Minibinder variants against a response regulator from Gammaproteobacteria

The target is a response regulator from Gammaproteobacteria; the sequence used may be a single domain of it.

Target sequence: MESQKRILAIDDEEGVRNAFILALEDTDYTVETVSTGEEGLEKAAANTPDLVFLDLHMPGIGGIETLYRLQKDWPQVPVYIVTAFHERYFKELEQAVADGLSFELIRKPAEAELICAVVRGTLETVARDDTP

Starting binder, 75 residues: SEEELFERLLKLYLERARFELEDDNEEGYGFSEEEIEEYIEEFEEELREAFAENGKPDLEEMEEIFEEFVEKVKQ

Predicted structure:
Amino acid sequence: MESQKRILAIDDEEGVRNAFILALEDTDYTVETVSTGEEGLEKAAANTPDLVFLDLHMPGIGGIETLYRLQKDWPQVPVYIVTAFHERYFKELEQAVADGLSFELIRKPAEAELICAVVRGTLETVARDDTP
Amino acid sequence: SEEELFERLLKLYLERARFELEDDNEEGYGFSEEEIEEYIEEFEEELREAFAENGKPDLEEMEEIFEEFVEKVKQ
Repeated sequence: MESQKRILAIDDEEGVRNAFILALEDTDYTVETVSTGEEGLEKAAANTPDLVFLDLHMPGIGGIETLYRLQKDWPQVPVYIVTAFHERYFKELEQAVADGLSFELIRKPAEAELICAVVRGTLETVARDDTP
Repeated sequence: SEEELFERLLKLYLERARFELEDDNEEGYGFSEEEIEEYIEEFEEELREAFAENGKPDLEEMEEIFEEFVEKVKQ
């Protein structure tokens, strides 16, 4: 079984998308970035990611609705919300938890070292636990 | 279960509190990581005590406890 894991980063800022690509460039992970929640959902439907980084402040359906849809259709996929304005979205995130959604929070800006640590800690541990 | 819901809400509130402590300070002279952890532990204890008394999460009470925490640390 190949250990090629897929990372999807959803953020409307090109600089942030490039930061994810750069942070993981020396790894064996496949990294895809998109600029909207709608594009992220299309990518997930076409090829289910193993981990999602999700921005909350985006045009279109936005990060909160994207989170709901990801958790509805792919509840097993870990979601890390990366945000600069956690307080602005807190009540919506609180409701999401009350509705049963699961996610983690990362404060922007996310340093490359943190991005790598999060991805490895999430995917390498889970992959080993799933081996029977 | 009410415990599982509380633990998930607790995690969210602890991240909110950490975000608050880190956002309100300039690097280099604000709260140290050790001070932040001490504040977070105290805040967590208050939330857990409230849950233990109620038997279920009370979102308004959790919000009030957070507001008191912010007032305590902000000066």

All structures and all changes in binding described here were computed by a structure prediction model; none was measured in the laboratory.

When introduced into the starting binder, the first reference, Lys11 to Ala together with Tyr13 to Glu was predicted to impair binding to the target severely. Both positions lie on the binder's first helix. Lys11 had formed a salt bridge with the target's Glu104, and Ala11 made no steady contact. Tyr13 had packed on Phe90 and Glu94 of the target and hydrogen-bonded to Glu94, whereas Glu13 sat against Glu94 with the same negative charge. That repulsion probably contributed, but the lost salt bridge may have too, and the pair does not separate them. The reference stayed as it was.

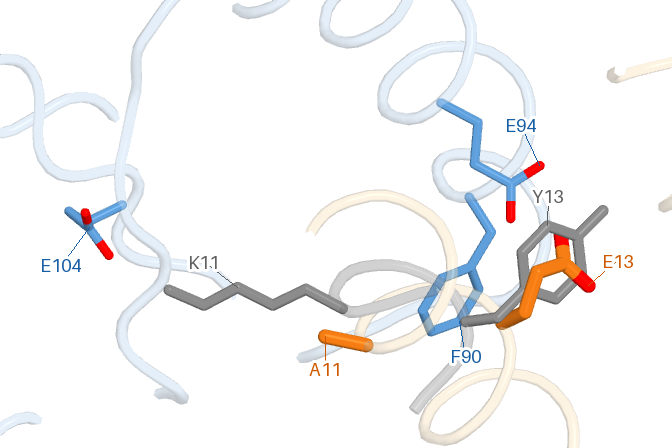
Close-up of Lys11 to Ala and Tyr13 to Glu, with the old side chains gray, the new ones orange and the target's Phe90, Glu94 and Glu104 blue. In every panel, a dashed line is a polar contact in that particular model; only those that persist from model to model count as bonds in the text.

Entry for Leu9 to Lys with Arg16 to Phe: relative to the reference, predicted binding deteriorated by a wide margin. Both residues are on the first helix. Lys9 still packed on the target's Val97, as Leu9 had. Arg16 had packed on His86 and Phe90 and formed a salt bridge with Glu87; Phe16 packed on Phe85, Phe90, Leu93 and Leu105 instead. The new side chain therefore touched more greasy surface, but it could not pair with the charge of Glu87, which may be part of the cost. The share due to Lys9 is unknown. The reference was kept.

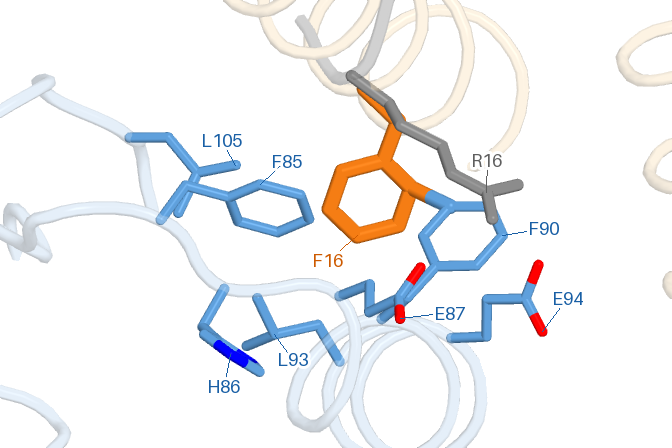
Close-up of Arg16 to Phe, with the target's Phe85, His86, Glu87, Phe90, Leu93, Glu94 and Leu105.

Put simply, Leu12 to Arg with Glu15 to Lys was expected to make this binder stick to the target much less tightly. In the reference, Leu12 of the first helix packed on the target's Phe90, Leu93, Glu94 and Phe103, while Glu15 only grazed Leu105. In the variant the binder was modelled in a different pose. Arg12 packed on Val97 and its side chain hydrogen-bonded to the backbone of Leu101 and Phe103, and Lys15 hydrogen-bonded to Tyr80. A likely reason is that a long charged side chain is a poor substitute for Leu among greasy neighbors. The reference did not change.

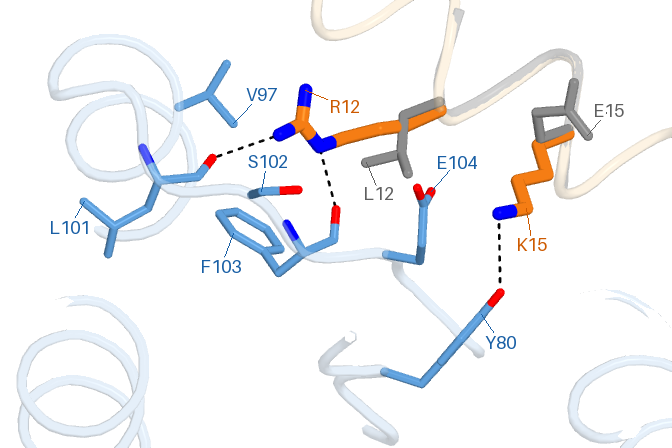
Close-up of Leu12 to Arg and Glu15 to Lys, with the old binder laid onto the new pose and the target's Tyr80, Val97, Leu101, Ser102, Phe103 and Glu104.

Under Phe19 to Trp with Glu63 to Asn, binding to the target was predicted to be better. Phe19, on the first helix, had packed on the target's Ala84, His86 and Arg107. Trp19 packed on Thr83, His86, Ile106 and Arg107, and its backbone hydrogen-bonded to Arg107. Glu63, on the third helix, lost its salt bridge with the target's Lys91, and Asn63 made no steady contact. The larger aromatic side chain at 19 may account for the gain, though the two mutations were not tested apart. This variant became the reference, so Trp19 and Asn63 were both carried forward.

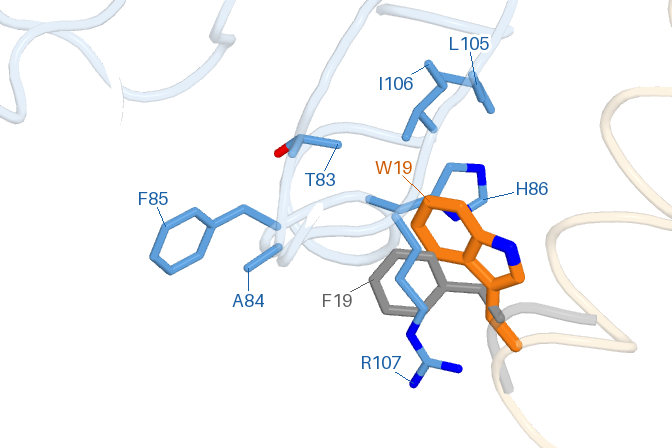
Close-up of Phe19 to Trp, with the target's Thr83, Ala84, Phe85, His86, Leu105, Ile106 and Arg107.

When introduced into this binder, Leu12 to Phe with Asp23 to Leu was predicted to impair binding strongly. Leu12 had packed on the target's Phe90, Leu93 and Glu94; Phe12 gave up Phe90 and reached Phe103 and Leu105. Asp23, also on the first helix, had only brushed Arg107, and Leu23 packed on it. The binder's Glu26 gained a salt bridge with Arg107, but Arg16 lost its packing on His86 and its salt bridge with Glu87. Phe12 may simply have been too large for the space Leu12 filled, although Leu23 could share the blame. The reference stood.

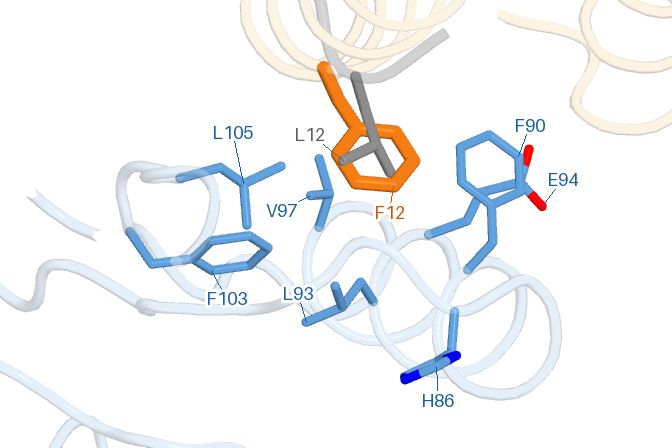
Close-up of Leu12 to Phe, with the target's His86, Phe90, Leu93, Glu94, Val97, Phe103 and Leu105.

Entry for Leu9 to Tyr with Trp19 to Glu: relative to the reference, predicted binding deteriorated greatly. Tyr9 kept the packing on the target's Val97 and added Glu94. Trp19 had covered Thr83, His86, Ile106 and Arg107; Glu19 was left with a hydrogen bond from its side chain to the backbone of Glu87. The pose shifted, and the binder's Tyr13 and Arg16 lost packing on Glu94 and His86 respectively. A small charged side chain probably cannot replace the broad aromatic one at 19, but the effect of Tyr9 was not isolated. The reference was retained.

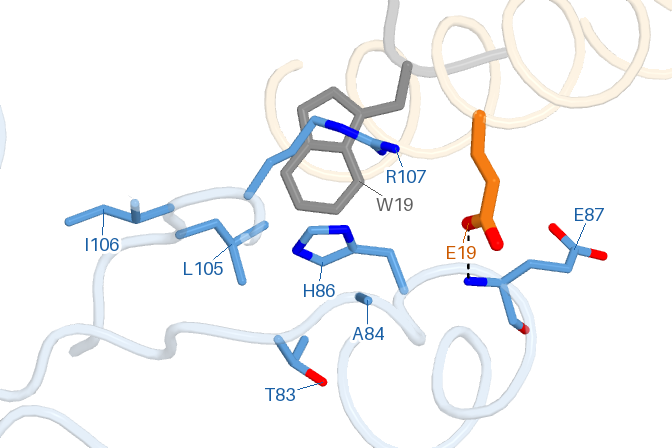
Close-up of Trp19 to Glu, with the target's Thr83, Ala84, His86, Glu87, Leu105, Ile106 and Arg107.

Put simply, Lys11 to Leu with Tyr13 to Leu was predicted to make this binder stick to the target less tightly. Leu11 made no steady contact where Lys11 had bridged to the target's Glu104. Leu13 still packed on Glu94 but lost Phe90 and the hydrogen bond to Glu94. Nearby, the binder's Arg16 gained a salt bridge with Glu94, and Asn63 a hydrogen bond to it. Leu carries no charge to offer Glu104, which is one plausible reason for the loss, though either mutation could be responsible. The reference was unchanged.

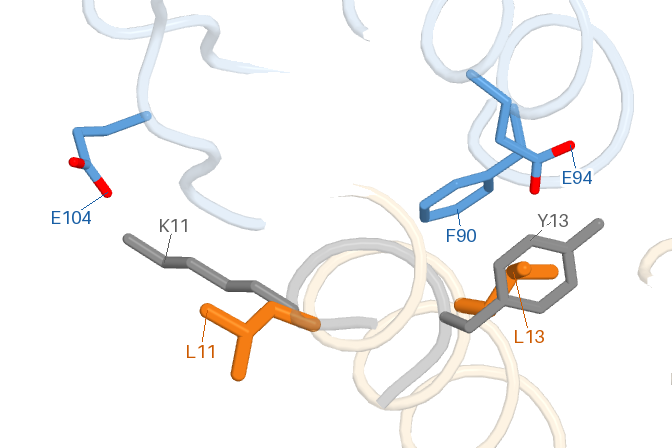
Close-up of Lys11 to Leu and Tyr13 to Leu, with the target's Phe90, Glu94 and Glu104.

Under Glu15 to Thr with Glu20 to Lys, binding to the target was predicted to be better. Both positions are on the first helix. Glu15 had packed on the target's Leu105 while sitting close to Glu104, which has the same charge. Thr15 kept the packing on Leu105 without that charge, and the relief of repulsion may explain the gain. Position 20 made no steady contact with the target before or after, so contacts give no account of what Lys20 did. This variant became the reference, with Thr15 and Lys20 added to Trp19 and Asn63.

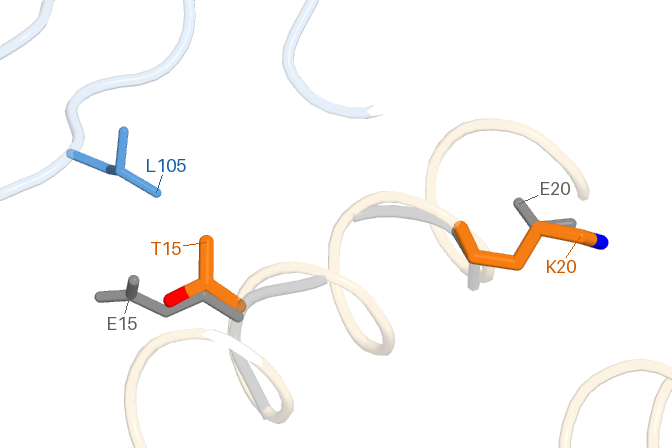
Close-up of Glu15 to Thr and Glu20 to Lys, with the target's Leu105.

When introduced into this binder, Arg16 to Lys with Leu59 to Ile was predicted to impair binding. Arg16 had packed on the target's Glu87 and Phe90 and formed a salt bridge with Glu87. Lys16 packed on Phe85 and Phe90 but formed no salt bridge, a possible reason for the decline. On the third helix, Ile59 packed on Glu94 just as Leu59 had, which does not rule out a cost there. The reference was kept.

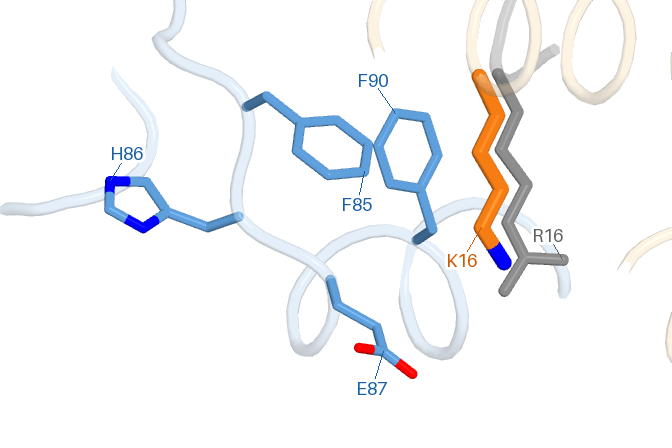
Close-up of Arg16 to Lys, with the target's Phe85, His86, Glu87 and Phe90.

Entry for Tyr13 to Phe with Arg16 to Lys: relative to the reference, predicted binding persisted roughly unchanged. Phe13 packed on the target's Glu94 but lost Phe90 and the hydrogen bond to Glu94. Lys16 gave up the salt bridge with Glu87, formed one with Glu94, and packed on Phe85 and Phe90. The binder's Leu9 and Thr15 also gained packing, on Glu94 and Phe90, while Trp19 exchanged His86 for Phe85. The new charge pair with Glu94 may have offset the old one. With no clear gain, the reference stayed in place.

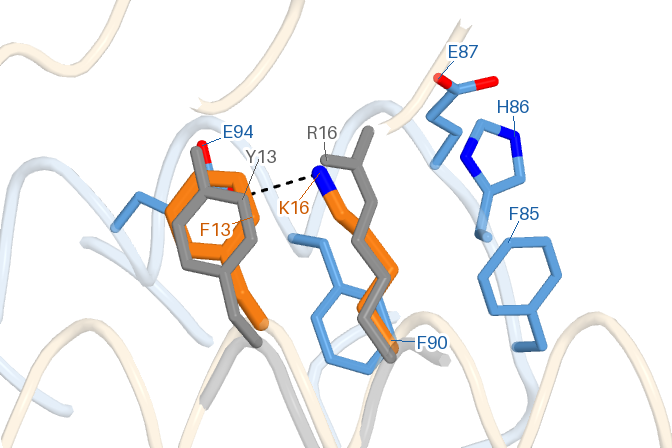
Close-up of Arg16 to Lys and Tyr13 to Phe, with the target's Phe85, His86, Glu87, Phe90 and Glu94.

Put simply, Arg8 to Lys with Arg16 to Lys was expected to make this binder stick to the target less tightly. Arg8, near the start of the first helix, had made only slight contact with the target's Val97, Gly100 and Leu101; Lys8 packed on Val97 and hydrogen-bonded to Ser102. Lys16 kept Phe90 but lost both the packing and the salt bridge with Glu87. That unreplaced charge pair may have outweighed the gains at position 8. The reference was not replaced.

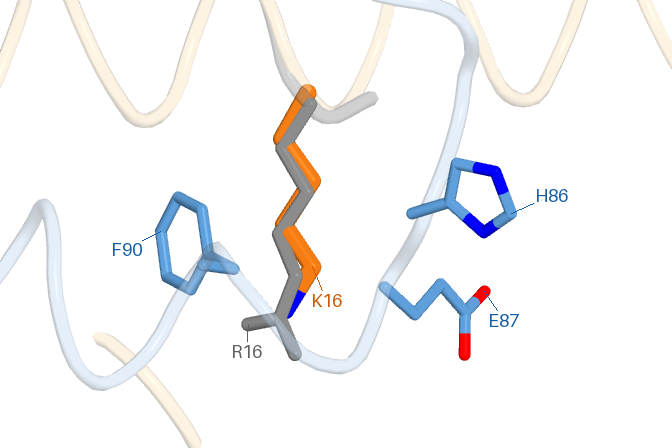
Close-up of Arg16 to Lys, with the target's His86, Glu87 and Phe90.

Under Trp19 to Leu with Asp23 to Phe, binding to the target was predicted to be far worse. Trp19 had packed on the target's Thr83, His86, Leu105, Ile106 and Arg107, with a backbone hydrogen bond to Arg107. Leu19 packed only on Phe85 and Arg107. Asp23 had formed a salt bridge with Arg107, and Phe23 made no steady contact, although the binder's Glu26 picked up a salt bridge with the same Arg107. Leu is probably too small to cover what Trp covered, but the loss at 23 may also count. The reference remained.

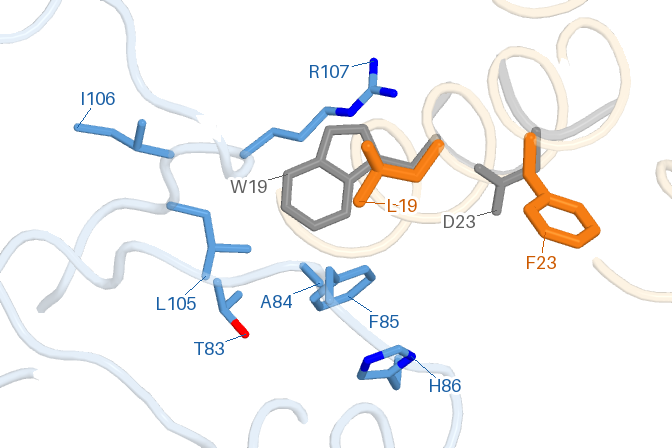
Close-up of Trp19 to Leu and Asp23 to Phe, with the target's Thr83, Ala84, Phe85, His86, Leu105, Ile106 and Arg107.

When introduced into this binder, Tyr13 to Phe with Phe31 to Leu was predicted to have almost no effect on binding to the target. Phe13 again packed on the target's Glu94 without the hydrogen bond or the contact with Phe90. Position 31, in a loop, touched nothing steadily in either form. The binder's Arg16 lost its packing on Glu87 and came near the like-charged Lys91. An aromatic ring without the hydroxyl seems to be enough at 13. The reference was left alone.

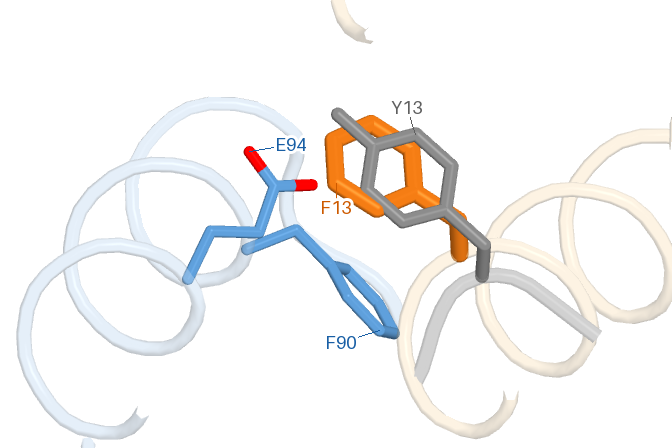
Close-up of Tyr13 to Phe, with the target's Phe90 and Glu94.

Entry for Tyr13 to Ile with Trp19 to Asp: relative to the reference, predicted binding deteriorated sharply. Ile13 only grazed the target's Glu94. Asp19 packed on Phe85 and Phe90 and formed a salt bridge with Arg107, but the wide packing of Trp19 was gone. One charge pair probably could not repay the loss of so large an aromatic side chain, and Ile13 may have added to the damage. The reference held.

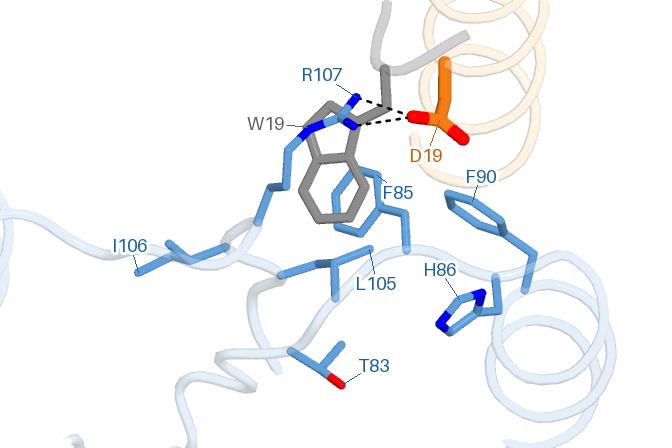
Close-up of Trp19 to Asp, with the target's Thr83, Phe85, His86, Phe90, Leu105, Ile106 and Arg107.

Put simply, Arg16 to Lys with Asn63 to Asp was predicted to make this binder stick to the target less tightly. Lys16 packed on the target's Phe85 and Phe90 and exchanged its salt bridge with Glu87 for one with Glu94. Asp63 formed a salt bridge with Lys91 but also lay close to Glu94. Repulsion between those two acids is a plausible reason for the loss. The binder's Tyr13 also lost its packing on Phe90. The reference was kept.

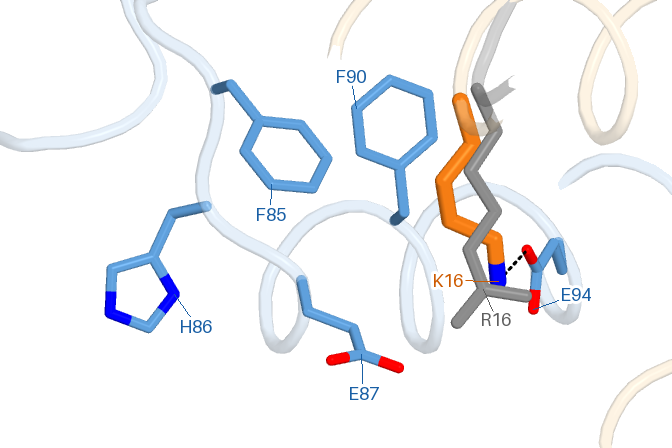
Close-up of Arg16 to Lys, with the target's Phe85, His86, Glu87, Phe90 and Glu94.

Under Leu5 to Val with Asp23 to Tyr, binding to the target was predicted to be worse. Leu5, near the start of the first helix, had packed on the target's Val97, and Val5 made no steady contact, perhaps because it is shorter. Tyr23 gave up the salt bridge with Arg107 and barely met Phe85 and Arg107. The binder's Glu26 gained a salt bridge with Arg107, but Trp19 lost its backbone hydrogen bond to that residue. The two mutations cannot be weighed separately. The reference did not move.

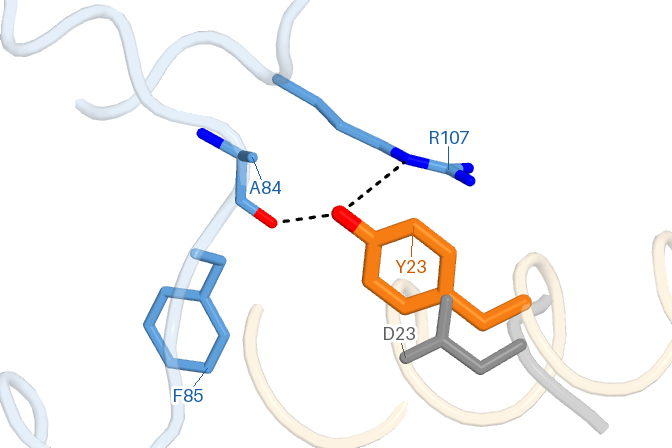
Close-up of Asp23 to Tyr, with the target's Ala84, Phe85 and Arg107.

When introduced into this binder, Leu9 to Ile with Asn63 to Ile was predicted to impair binding to the target heavily. Ile9 packed on the target's Val97 just as Leu9 had, and Ile63 barely met Lys91. The binder's Trp19 exchanged His86 for Phe85. These modest shifts do not explain so large a loss. The reference stayed.

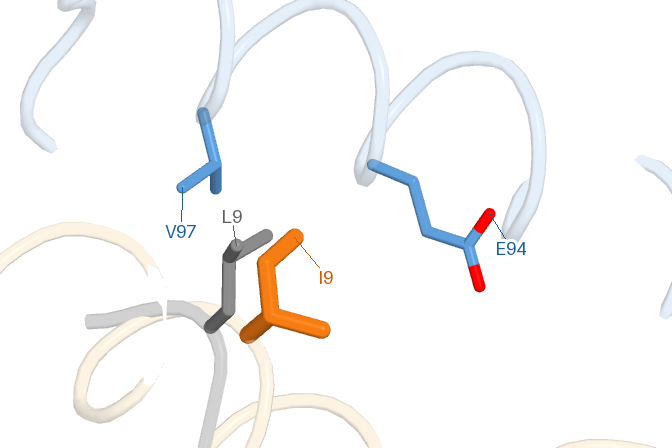
Close-up of Leu9 to Ile, with the target's Glu94 and Val97.

Entry for Tyr13 to Phe with Leu59 to Asn: relative to the reference, predicted binding deteriorated greatly. Phe13 packed on the target's Glu94, as in the two earlier variants that carried it at little or no cost. Suspicion therefore falls on position 59, where Leu59 had packed on Glu94 and Asn59 only skimmed Glu94, Gln95 and Ala98. A polar side chain probably packs less well there. The reference was unchanged.

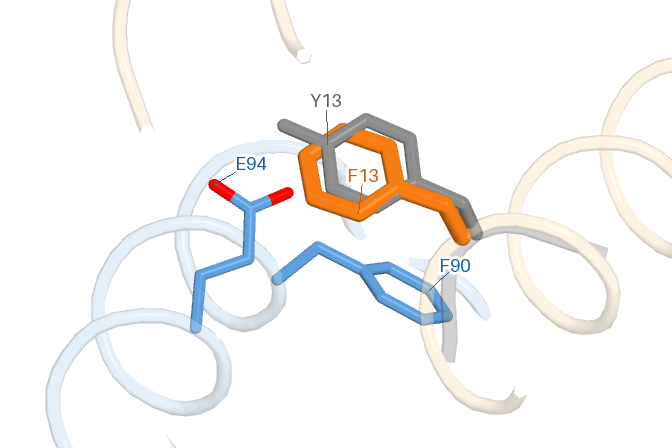
Close-up of Tyr13 to Phe, with the target's Phe90 and Glu94.

The best design overall was therefore the starting binder with Glu15 to Thr, Phe19 to Trp, Glu20 to Lys and Glu63 to Asn, and its predicted binding was far better than that of the start.

Final binder: SEEELFERLLKLYLTRARWKLEDDNEEGYGFSEEEIEEYIEEFEEELREAFAENGKPDLEEMNEIFEEFVEKVKQ

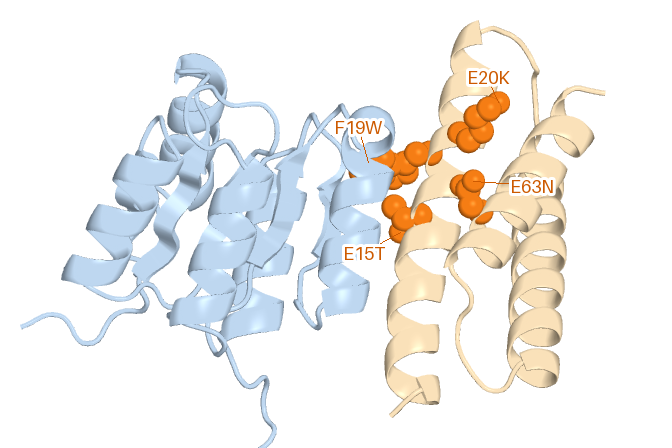
The whole final complex, with the target pale blue, the binder pale orange and the side chains that differ from the start shown as orange spheres.

The predictions favor a binder whose first helix carries most of the interface. Position 19 called for a large aromatic: Trp came in with a gain, and every variant with Glu, Leu or Asp there fell far behind. Positions 5, 9 and 12 favored Leu, facing Val97 or the Phe90 and Leu93 patch, and no replacement tried there held up, though each came with a second mutation. Position 13 favored an aromatic, with Phe about as good as Tyr.

Charge had to match the target's. A basic residue suited position 11, opposite Glu104, and position 16, near Glu87 and Glu94, where Arg was the safer choice and Lys held level in only one pairing. An acid at 23 suited Arg107, though its replacements were never tested alone. Near Glu104, uncharged Thr15 was favored over Glu. On the third helix, Leu suited position 59, and Asn at 63 fared better than Asp or Ile, again only in pairs.

The predictions advise against placing acids beside Glu94 or Glu104, polar or charged side chains where Leu packs, and anything small at position 19. They also warn that a new salt bridge or a preserved contact does not guarantee better binding.